An antibody Fv against a bacterial cold shock domain

The target is a cold shock domain-containing protein from a Deltaproteobacteria bacterium: MPAGPKSKGKIKKMVRDRGFGFIRGDDGKEVFFHRSGLNAGEYDVLNEGDIVEYIVQEGPRGARAEHVRHATAESATA

The starting binder is an antibody Fv: VH: QVQLVQSGAEVKKPGSSVKVSCKASGGNFNNLDISWVRQAPGQGLEWMGGIIIRYDATNYAQKFQGRVTITADESSAYMELSSLRSEDTAVYYCATIPLDREYGAFDYWGQGTLVTVSS VL: DIQMTQSPSTLSASVGDRVTITCRASQNINTSLAWYQQKPGKAPNLLIYKASNLWTGVPSRFSGSGSGTEFTLTISSLQPDDLATYYCQQSRNIKTFGQGTKVEVK

In silico complex, binder last:
């Protein structure tokens, strides 16, 4: 169940041996994500260059993206 | 060269908790990914979880979810394991990968901390 | 979880022998595989990362190969210093270790 405002961006880099990556948001900000913030299997279907939706979560050391998934056809059109 | 120095051995009763520290030196702590790996006597290595310091991003093995908490301050990582049982008797290692590495192999290890759980 | 199975569990060999240890993953891990050496009473030491890359300072008699689900660690000519337990570890999805291979001298 997605909650909170959705952000949209493009996966800039994935480091698969480490389970993380970075998204360049449509707002121009780069945001970190890790497989632990995703459901099982979701990390493995993502690729660099994919257009994604995500929710920004604030933490003690900065923001990170959670619930990263491929944007729908509606979300992919900007 | 990153060096990892862990806190000393502990003897604990069943049902209690233990918190092991891992102090990093010789590098930029904020750029480390620190994991905890344990080894019961005569047994193999078991990954428990880790923390990417820069992003406070924790990830835990399913077996330990709900019992382990990994945290960090400016120079040390901590692993707390709760509801201890005799099966938790092991040497606990911290191990690290610099954040800028693209491999998932641990290139530096602490010396290990023996935790003994006995009544 | 991705299970890692090593074989053999124990291996006896003579100094100078070629030693091969295998590691099988329960699912495809591409090349996200490391090998470690551990001597009694000590922390493990990294030998190989990304299946085939020799870590700094590791003797060239060690080599790694494989991808997907089948991996090998080879010691081309066993030395006394190589008597230890060896572990593989995958990092494709969380981290899991094989159960270890103890190398002993005949």
């Amino acid at each position: 169940m997605p909650a909170g405002p959705k952000s949209k961006g493009k996966i800039k880099k994935m480091v698969r041996d480490r389970g993380f990556g970075f998204i360049r948001g449509d707002d121009g900000k780069e945001v970190f994500f890790h497989r632990s913030g995703l459901n099982a299997g979701e990390y493995d279907v993502l690729n660099e260059g994919d257009i994604v939706e995500y929710i920004v979560q604030e933490g003690p050391r900065g923001a990170r993206a959670e619930h990263v998934r491929h944007a729908t056809a509606e979300s992919a059109t900007a | 060269q990153v060096q990892l120095v862990q806190s000393g051995a502990e003897v604990k009763k069943p049902g209690s908790s233990v918190k092991v520290s891992c102090k990093a030196s010789g590098g930029n702590f904020n750029n480390l990914d620190i994991s905890w790996v344990r080894q019961a006597p005569g047994q193999g290595l078991e990954w428990m979880g880790g923390i990417i310091i820069r992003y406070d991003a924790t990830n835990y093995a399913q077996k330990f979810q709900g019992r382990v908490t990994i945290t960090a301050d400016e120079s040390s990582a901590y692993m707390e394991l709760s509801s201890l049982r005799s099966e938790d008797t092991a040497v606990y290692y911290c191990a690290t990968i610099p954040l800028d590495r693209e491999y998932g192999a641990f290139d530096y290890w602490g010396q290990g901390t023996l935790v003994t759980v006995s009544s | 979880d991705i299970q890692m199975t090593q074989s053999p569990s124990t291996l006896s060999a003579s100094v100078g022998d070629r030693v091969t240890i295998t590691c099988r993953a329960s699912q495809n891990i591409n090349t996200s595989l490391a090998w470690y050496q551990q001597k009694p009473g000590k922390a493990p030491n990294l030998l190989i990362y990304k299946a085939s890359n020799l870590w700094t300072g590791v003797p060239s008699r060690f080599s790694g190969s494989g991808s997907g689900t089948e991996f090998t660690l080879t010691i081309s000519s066993l030395q006394p210093d190589d008597l230890a337990t060896y572990y593989c570890q995958q990092s494709r999805n969380i981290k899991t270790f094989g159960q270890g291979t103890k190398v002993e001298v005949k």

The site is a face of the target's strands bearing Phe20, Phe22, Phe32 and His34, bordered by loops carrying Asp17, Arg18, Arg35 and Arg61. Heavy-chain CDR-H2 lies across the aromatic rings, CDR-H1 and CDR-H3 meet target Arg18, and the light chain reaches target Asp17 and Arg35. Numbering runs sequentially along each chain. All structures and outcomes here are computed, and none has been tested by experiment. Each variant is built on the incumbent, the best design so far, and compared with it.

The first variant combines heavy-chain Gly104Gln with light-chain Ile94Leu. The glycine, in CDR-H3, grazes target Asp17 and Arg18, and the isoleucine, in CDR-L3, grazes target Arg35. This variant is predicted to bind less tightly than the incumbent and is dropped. Its placement is uncertain, so its contacts cannot be read. Glutamine may crowd the site, but the two changes cannot be separated.

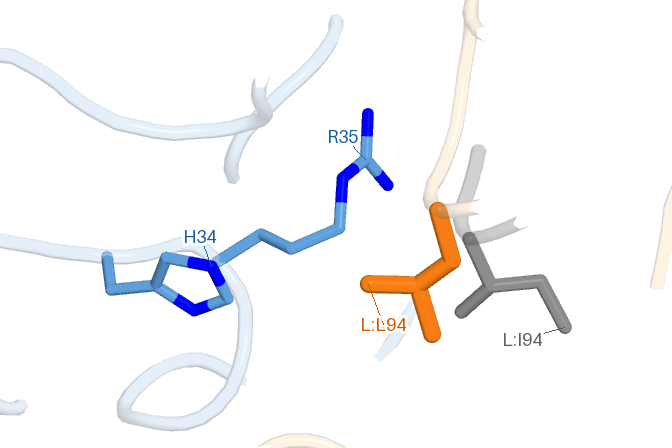
Light-chain Ile94Leu overlaid on the incumbent's pose near target His34 and Arg35, with the old side chain gray, the new one orange and target residues blue. Throughout, dashed lines are the polar contacts of just the one model drawn; a bond that most other predictions lack is treated as absent in the text.

Heavy-chain Tyr55Lys replaces a CDR-H2 ring that rests against target Phe22 and Phe32. In the model the change strongly disfavors binding, and the tyrosine stays. No reliable pose emerges. A flexible, charged side chain is probably a poor substitute for a flat ring against two phenylalanines.

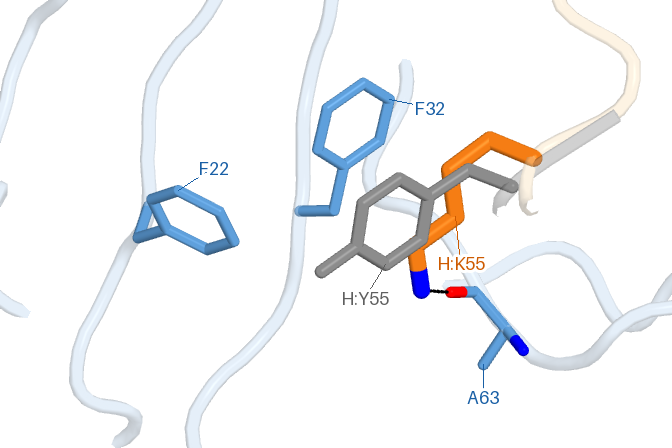
Heavy-chain Tyr55Lys with target Phe22, Phe32 and Ala63.

Heavy-chain Ile53Tyr and Thr58Lys alter CDR-H2 residues that make backbone hydrogen bonds with target Arg61 and Ser36, respectively. The pair is predicted to help binding, and both changes enter the incumbent. Both bonds survive, and Tyr53 now also lies against Arg61. Heavy-chain Tyr55 gains a backbone hydrogen bond with target Arg64 and Ala57 reaches target His34, while heavy-chain Ile52 and Asp56 lose some packing. An aromatic ring is a natural partner for arginine, though the credit belongs to the pair.

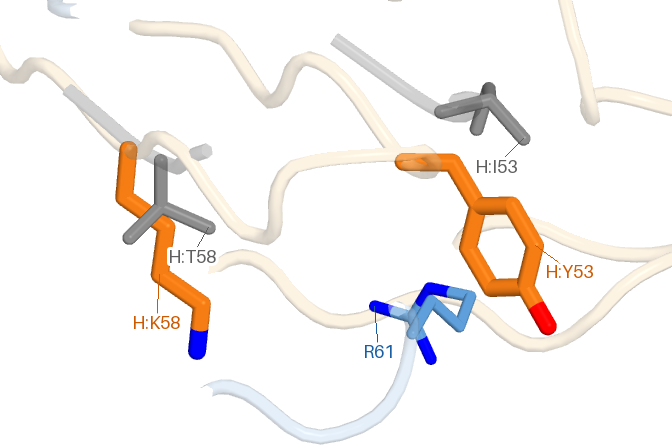
Heavy-chain Ile53Tyr and Thr58Lys with target Arg61.

Heavy-chain Gly104Phe puts a ring where glycine only brushes target Asp17 and Arg18. This binder is expected to underperform the incumbent by a wide margin and is discarded. It cannot be placed with confidence. As with glutamine, there may be too little room, or the loop may need glycine's backbone freedom.

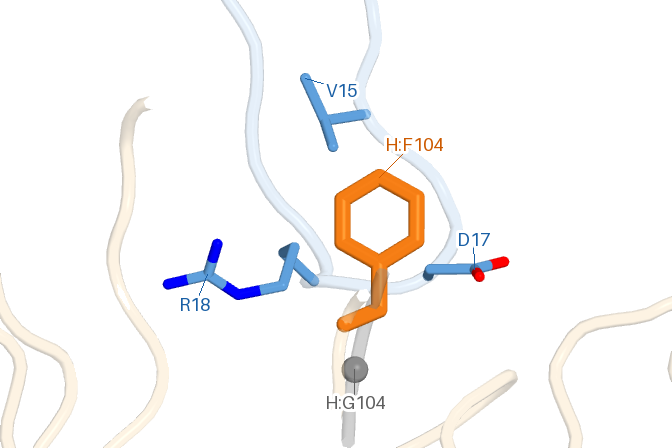
Heavy-chain Gly104Phe overlaid on the incumbent's pose near target Val15, Asp17 and Arg18.

Heavy-chain Tyr53Lys and Tyr55Trp change the ring lying on target Arg61 and the ring that touches target Phe32 and bonds with Arg64. The variant is predicted to bind worse, so both tyrosines remain. Trp55 keeps its predecessor's contacts and adds target Phe22. Lys53 still lies against Arg61 but brings positive charge close to it, and heavy-chain Asp56 loses a salt bridge to that arginine. Repulsion is a plausible cause, although tryptophan is not judged on its own.

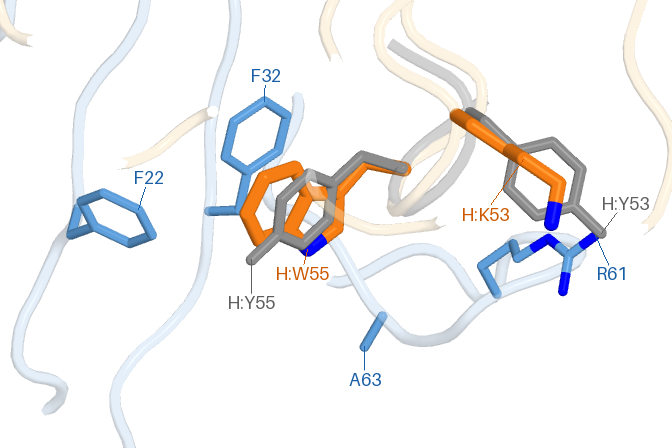
Heavy-chain Tyr53Lys and Tyr55Trp with target Phe22, Phe32, Arg61 and Ala63.

Heavy-chain Tyr103Phe removes the hydroxyl from a CDR-H3 residue in marginal contact with target Asp17 and Arg18. Once it is introduced, the computed interaction stays about the same, and the incumbent stands. Phenylalanine is just as peripheral, and contacts elsewhere are both gained and lost. The hydroxyl appears to contribute little.

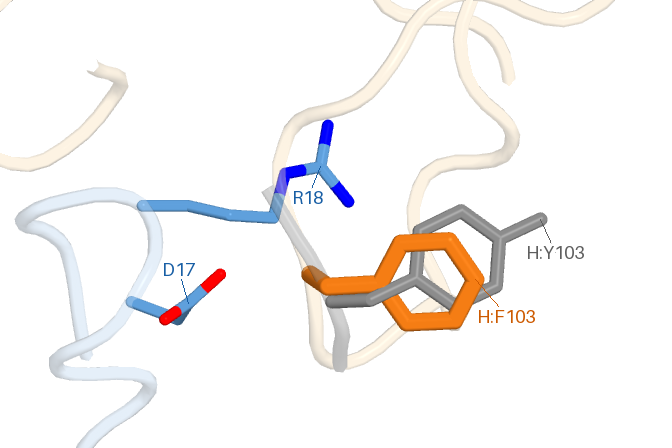
Heavy-chain Tyr103Phe with target Asp17 and Arg18.

Light-chain Ser91Lys lengthens a CDR-L3 residue that, in the incumbent, skims target Arg16, Asp17 and Arg18. Taken alone, it is predicted to bind far less tightly, and serine is retained. The lysine presses against Asp17 without forming a salt bridge. With an arginine on either side of that aspartate, a long cation may be unwelcome in both size and charge.

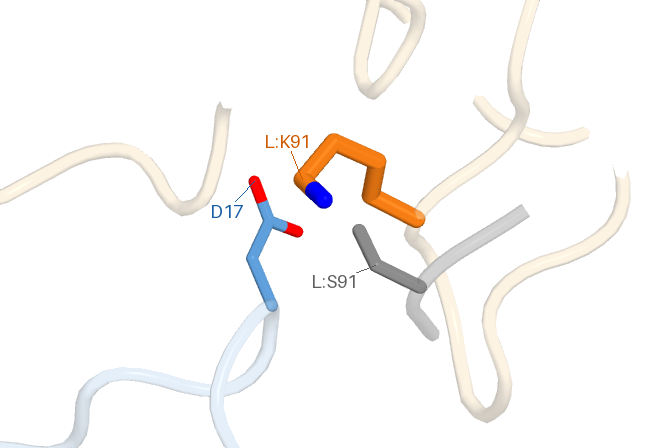
Light-chain Ser91Lys with target Asp17.

Heavy-chain Tyr53Phe and Tyr55Val take the hydroxyl from the ring on target Arg61 and remove the ring on target Phe32. Together they strongly disfavor modelled binding, and neither is kept. The variant has no dependable pose. Losing the ring at position 55 is the likelier cause, given the result with lysine there, but Phe53 may contribute.

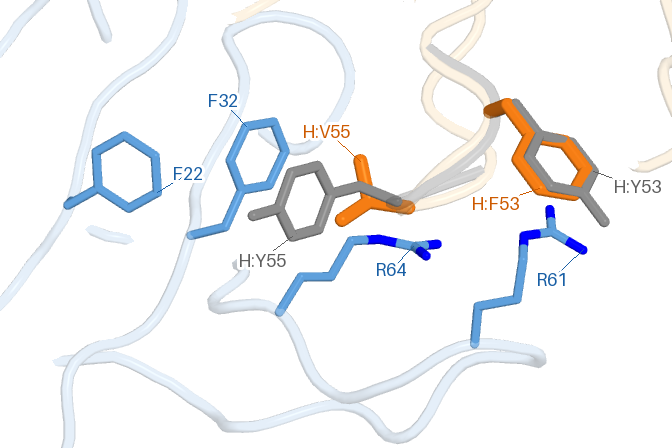
Heavy-chain Tyr53Phe and Tyr55Val overlaid on the incumbent's pose near target Phe22, Phe32, Arg61 and Arg64.

Heavy-chain Ala57Val enlarges a small CDR-H2 residue touching target Phe32 and His34. By prediction it helps binding, and the variant becomes the incumbent. Valine packs against His34, though its contact with Phe32 drops out of this model, as does that of heavy-chain Ile52 with target Phe20. Light-chain Ser32 and Lys50 settle against target Asp17. Extra nonpolar bulk may fit the histidine better, but the contacts explain the gain only partly.

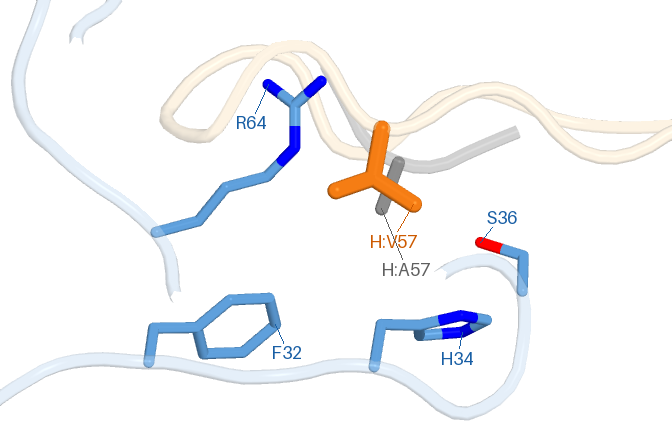
Heavy-chain Ala57Val with target Phe32, His34, Ser36 and Arg64.

Light-chain Ser32Asn and Arg92Tyr come next. The CDR-L1 serine hydrogen-bonds to target Asp17, while the CDR-L3 arginine lies against the like-charged target Arg16 and makes a backbone hydrogen bond with Arg35. The resulting binder falls far below the incumbent in predicted binding and is set aside. No trustworthy pose is available. Removing a repulsion might look attractive, but either change could disturb the fit around Asp17.

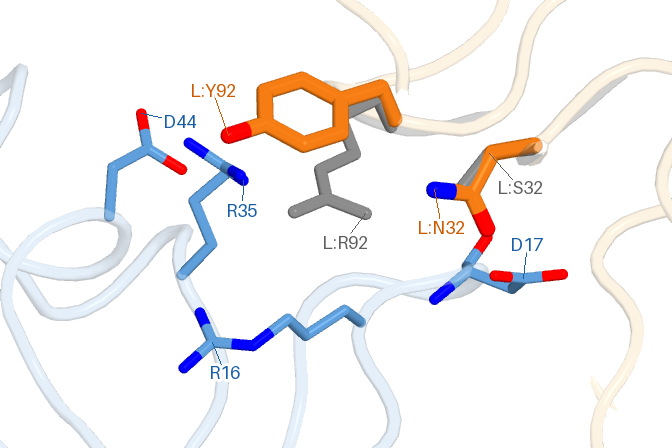
Light-chain Ser32Asn and Arg92Tyr overlaid on the incumbent's pose near target Arg16, Asp17, Arg35 and Asp44.

Heavy-chain Asp33Glu adds a methylene to the CDR-H1 acid that forms a salt bridge with target Arg18. The variant is expected to bind better and is carried forward. The bridge persists and no other contact changes. The longer side chain presumably meets the guanidinium group at a more comfortable distance or angle.

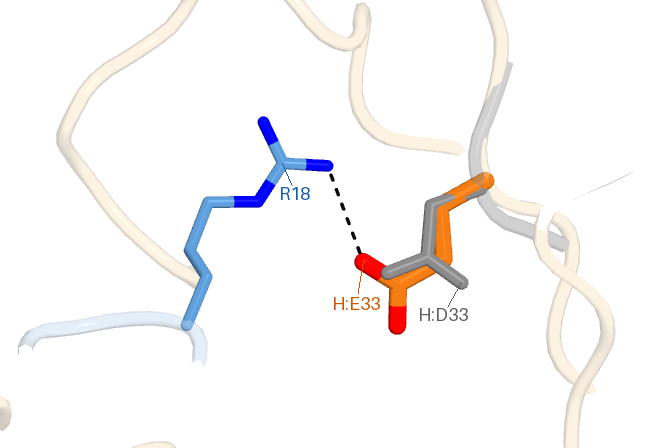
Heavy-chain Asp33Glu with target Arg18.

Heavy-chain Tyr53Asp and Leu99Val replace the ring on target Arg61 and a CDR-H3 leucine that touches target Phe20 and makes a backbone hydrogen bond with Arg18. With both introduced, the modelled interaction weakens greatly, and the incumbent is unchanged. Asp53 forms a salt bridge with Arg61 but loses the backbone bond, and heavy-chain Asp56 switches its bridge from target Arg61 to Arg64. Val99 keeps its bond yet no longer reaches Phe20. The new charge pairs apparently fail to make up for what is lost.

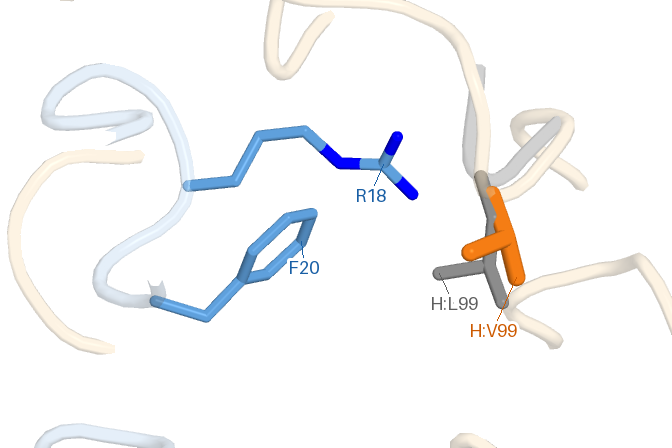
Heavy-chain Leu99Val with target Arg18 and Phe20.

Heavy-chain Ile52Phe and Asp100Lys change a CDR-H2 residue that only just reaches target Phe20, Phe32 and His34, and a CDR-H3 residue at the edge of target Arg18. The variant is predicted to bind more tightly and takes over as incumbent. Phe52 packs against all three rings, whereas Lys100 has no lasting contact with the target. Heavy-chain Arg54 comes to rest on target Arg61, and Tyr55 extends to target Gly62 and Ala63, although heavy-chain Asp56 loses its bridge to Arg61 and Ile97 its backbone bond with Arg18. Filling the aromatic patch is the likely benefit, but neither change is tested separately.

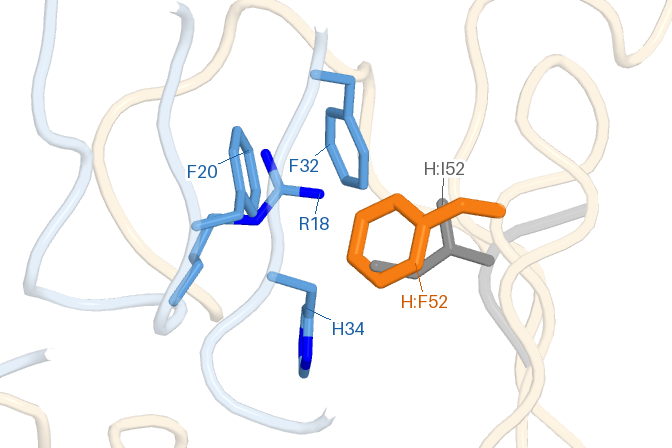
Heavy-chain Ile52Phe with target Arg18, Phe20, Phe32 and His34.

Heavy-chain Ile97His is paired with light-chain Arg92Lys. The CDR-H3 isoleucine lies against target Arg18, and the arginine now forms a salt bridge with target Asp44 while sitting near Arg35. The combination strongly disfavors predicted binding and is not adopted. His97 keeps the packing and adds a hydrogen bond to Arg18. Lys92 makes a backbone bond with Arg35 but no bridge to Asp44. That loss may matter, as may the cost of placing polar histidine in isoleucine's space.

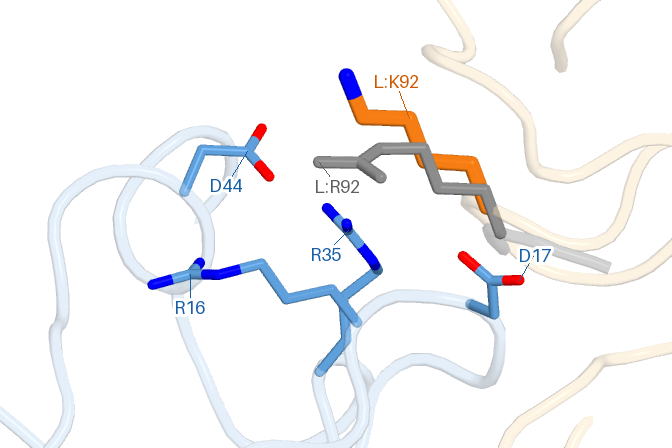
Light-chain Arg92Lys with target Arg16, Asp17, Arg35 and Asp44.

Heavy-chain Tyr53Asp, now by itself, replaces the residue that packs and hydrogen-bonds with target Arg61. It is computed to hurt binding, and tyrosine stays. A salt bridge takes the place of both contacts, and heavy-chain Leu99 slips off target Phe20. Since variants with either charge at position 53 lose ground, Arg61 seems better served by a broad neutral ring.

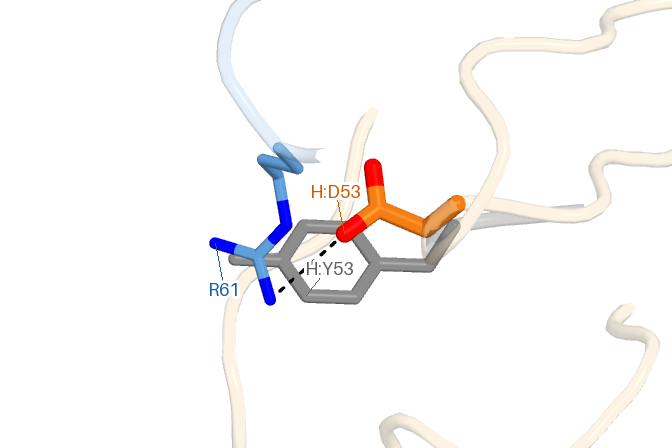
Heavy-chain Tyr53Asp with target Arg61.

Heavy-chain Tyr55Arg replaces a residue that now touches target Phe22, Phe32, Gly62 and Ala63 and makes a backbone hydrogen bond with Arg64. The binder is predicted to underperform the incumbent badly, and the change is dropped. Of those contacts, arginine keeps only Phe32. Although guanidinium can stack on aromatic rings, it evidently cannot cover this surface as tyrosine does.

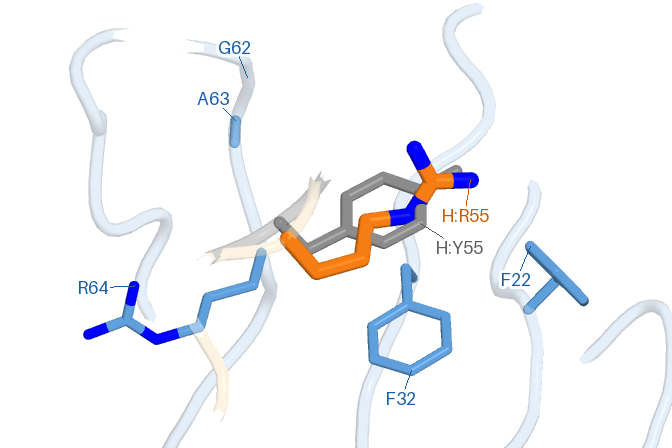
Heavy-chain Tyr55Arg with target Phe22, Phe32, Gly62, Ala63 and Arg64.

Heavy-chain Gly104Glu introduces an acid where glycine lightly touches target Asp17 and Arg18. The variant is expected to bind much worse, and glycine remains. Its pose is unresolved. Neutral polar, aromatic and acidic replacements all appear in poorer variants, suggesting a limit on space or backbone shape more than on charge.

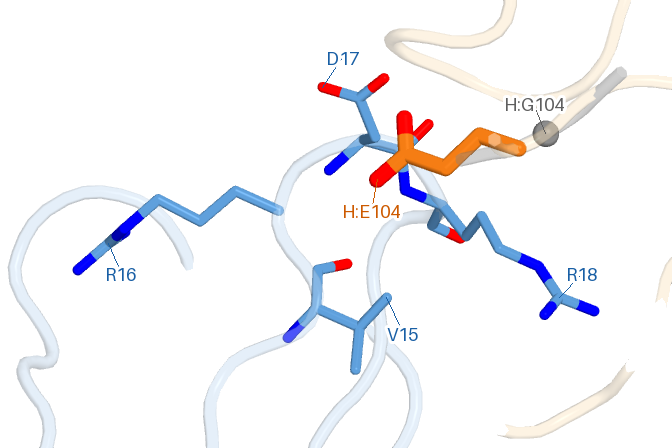
Heavy-chain Gly104Glu overlaid on the incumbent's pose near target Val15, Arg16, Asp17 and Arg18.

The best design overall carries heavy-chain Asp33Glu, Ile52Phe, Ile53Tyr, Ala57Val, Thr58Lys and Asp100Lys, with the light chain unchanged. Its interface is confidently modelled, and it is predicted to bind far better than the starting Fv.

Its sequence is: VH: QVQLVQSGAEVKKPGSSVKVSCKASGGNFNNLEISWVRQAPGQGLEWMGGIFYRYDVKNYAQKFQGRVTITADESSAYMELSSLRSEDTAVYYCATIPLKREYGAFDYWGQGTLVTVSS VL: DIQMTQSPSTLSASVGDRVTITCRASQNINTSLAWYQQKPGKAPNLLIYKASNLWTGVPSRFSGSGSGTEFTLTISSLQPDDLATYYCQQSRNIKTFGQGTKVEVK

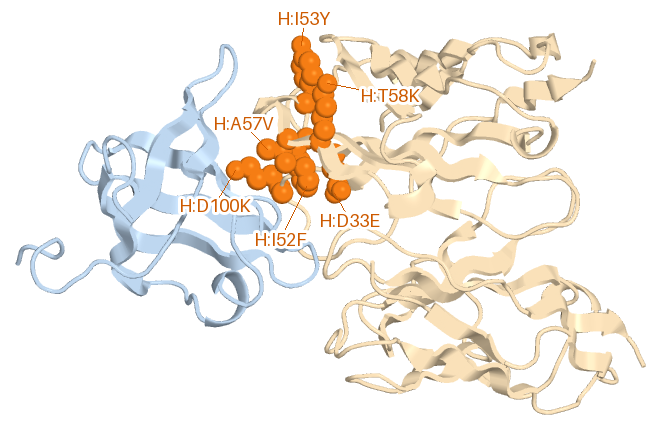
The final complex, with the target pale blue, the binder pale orange and side chains that differ from the start as orange spheres.

The predictions favor a binder that covers the target's Phe20, Phe22, Phe32 and His34 with aromatic and nonpolar side chains: heavy-chain Phe52, Tyr55, Val57 and Leu99. They favor tyrosine at heavy-chain 53 against target Arg61, and glutamate over aspartate at heavy-chain 33 for target Arg18, which heavy-chain Ile97 and the CDR-H3 backbone also hold. Around this core, the best model pairs heavy-chain Glu102 with target Lys13 and light-chain Arg92 with target Asp44, while the small light-chain Ser32 and Ser91 hydrogen-bond to target Asp17.

They disfavor charged side chains at heavy-chain 53 and 55, lysine at light-chain 91, and added bulk in place of heavy-chain Gly104. On this target, the models favor refining an existing salt bridge over buying a new one at the expense of close packing.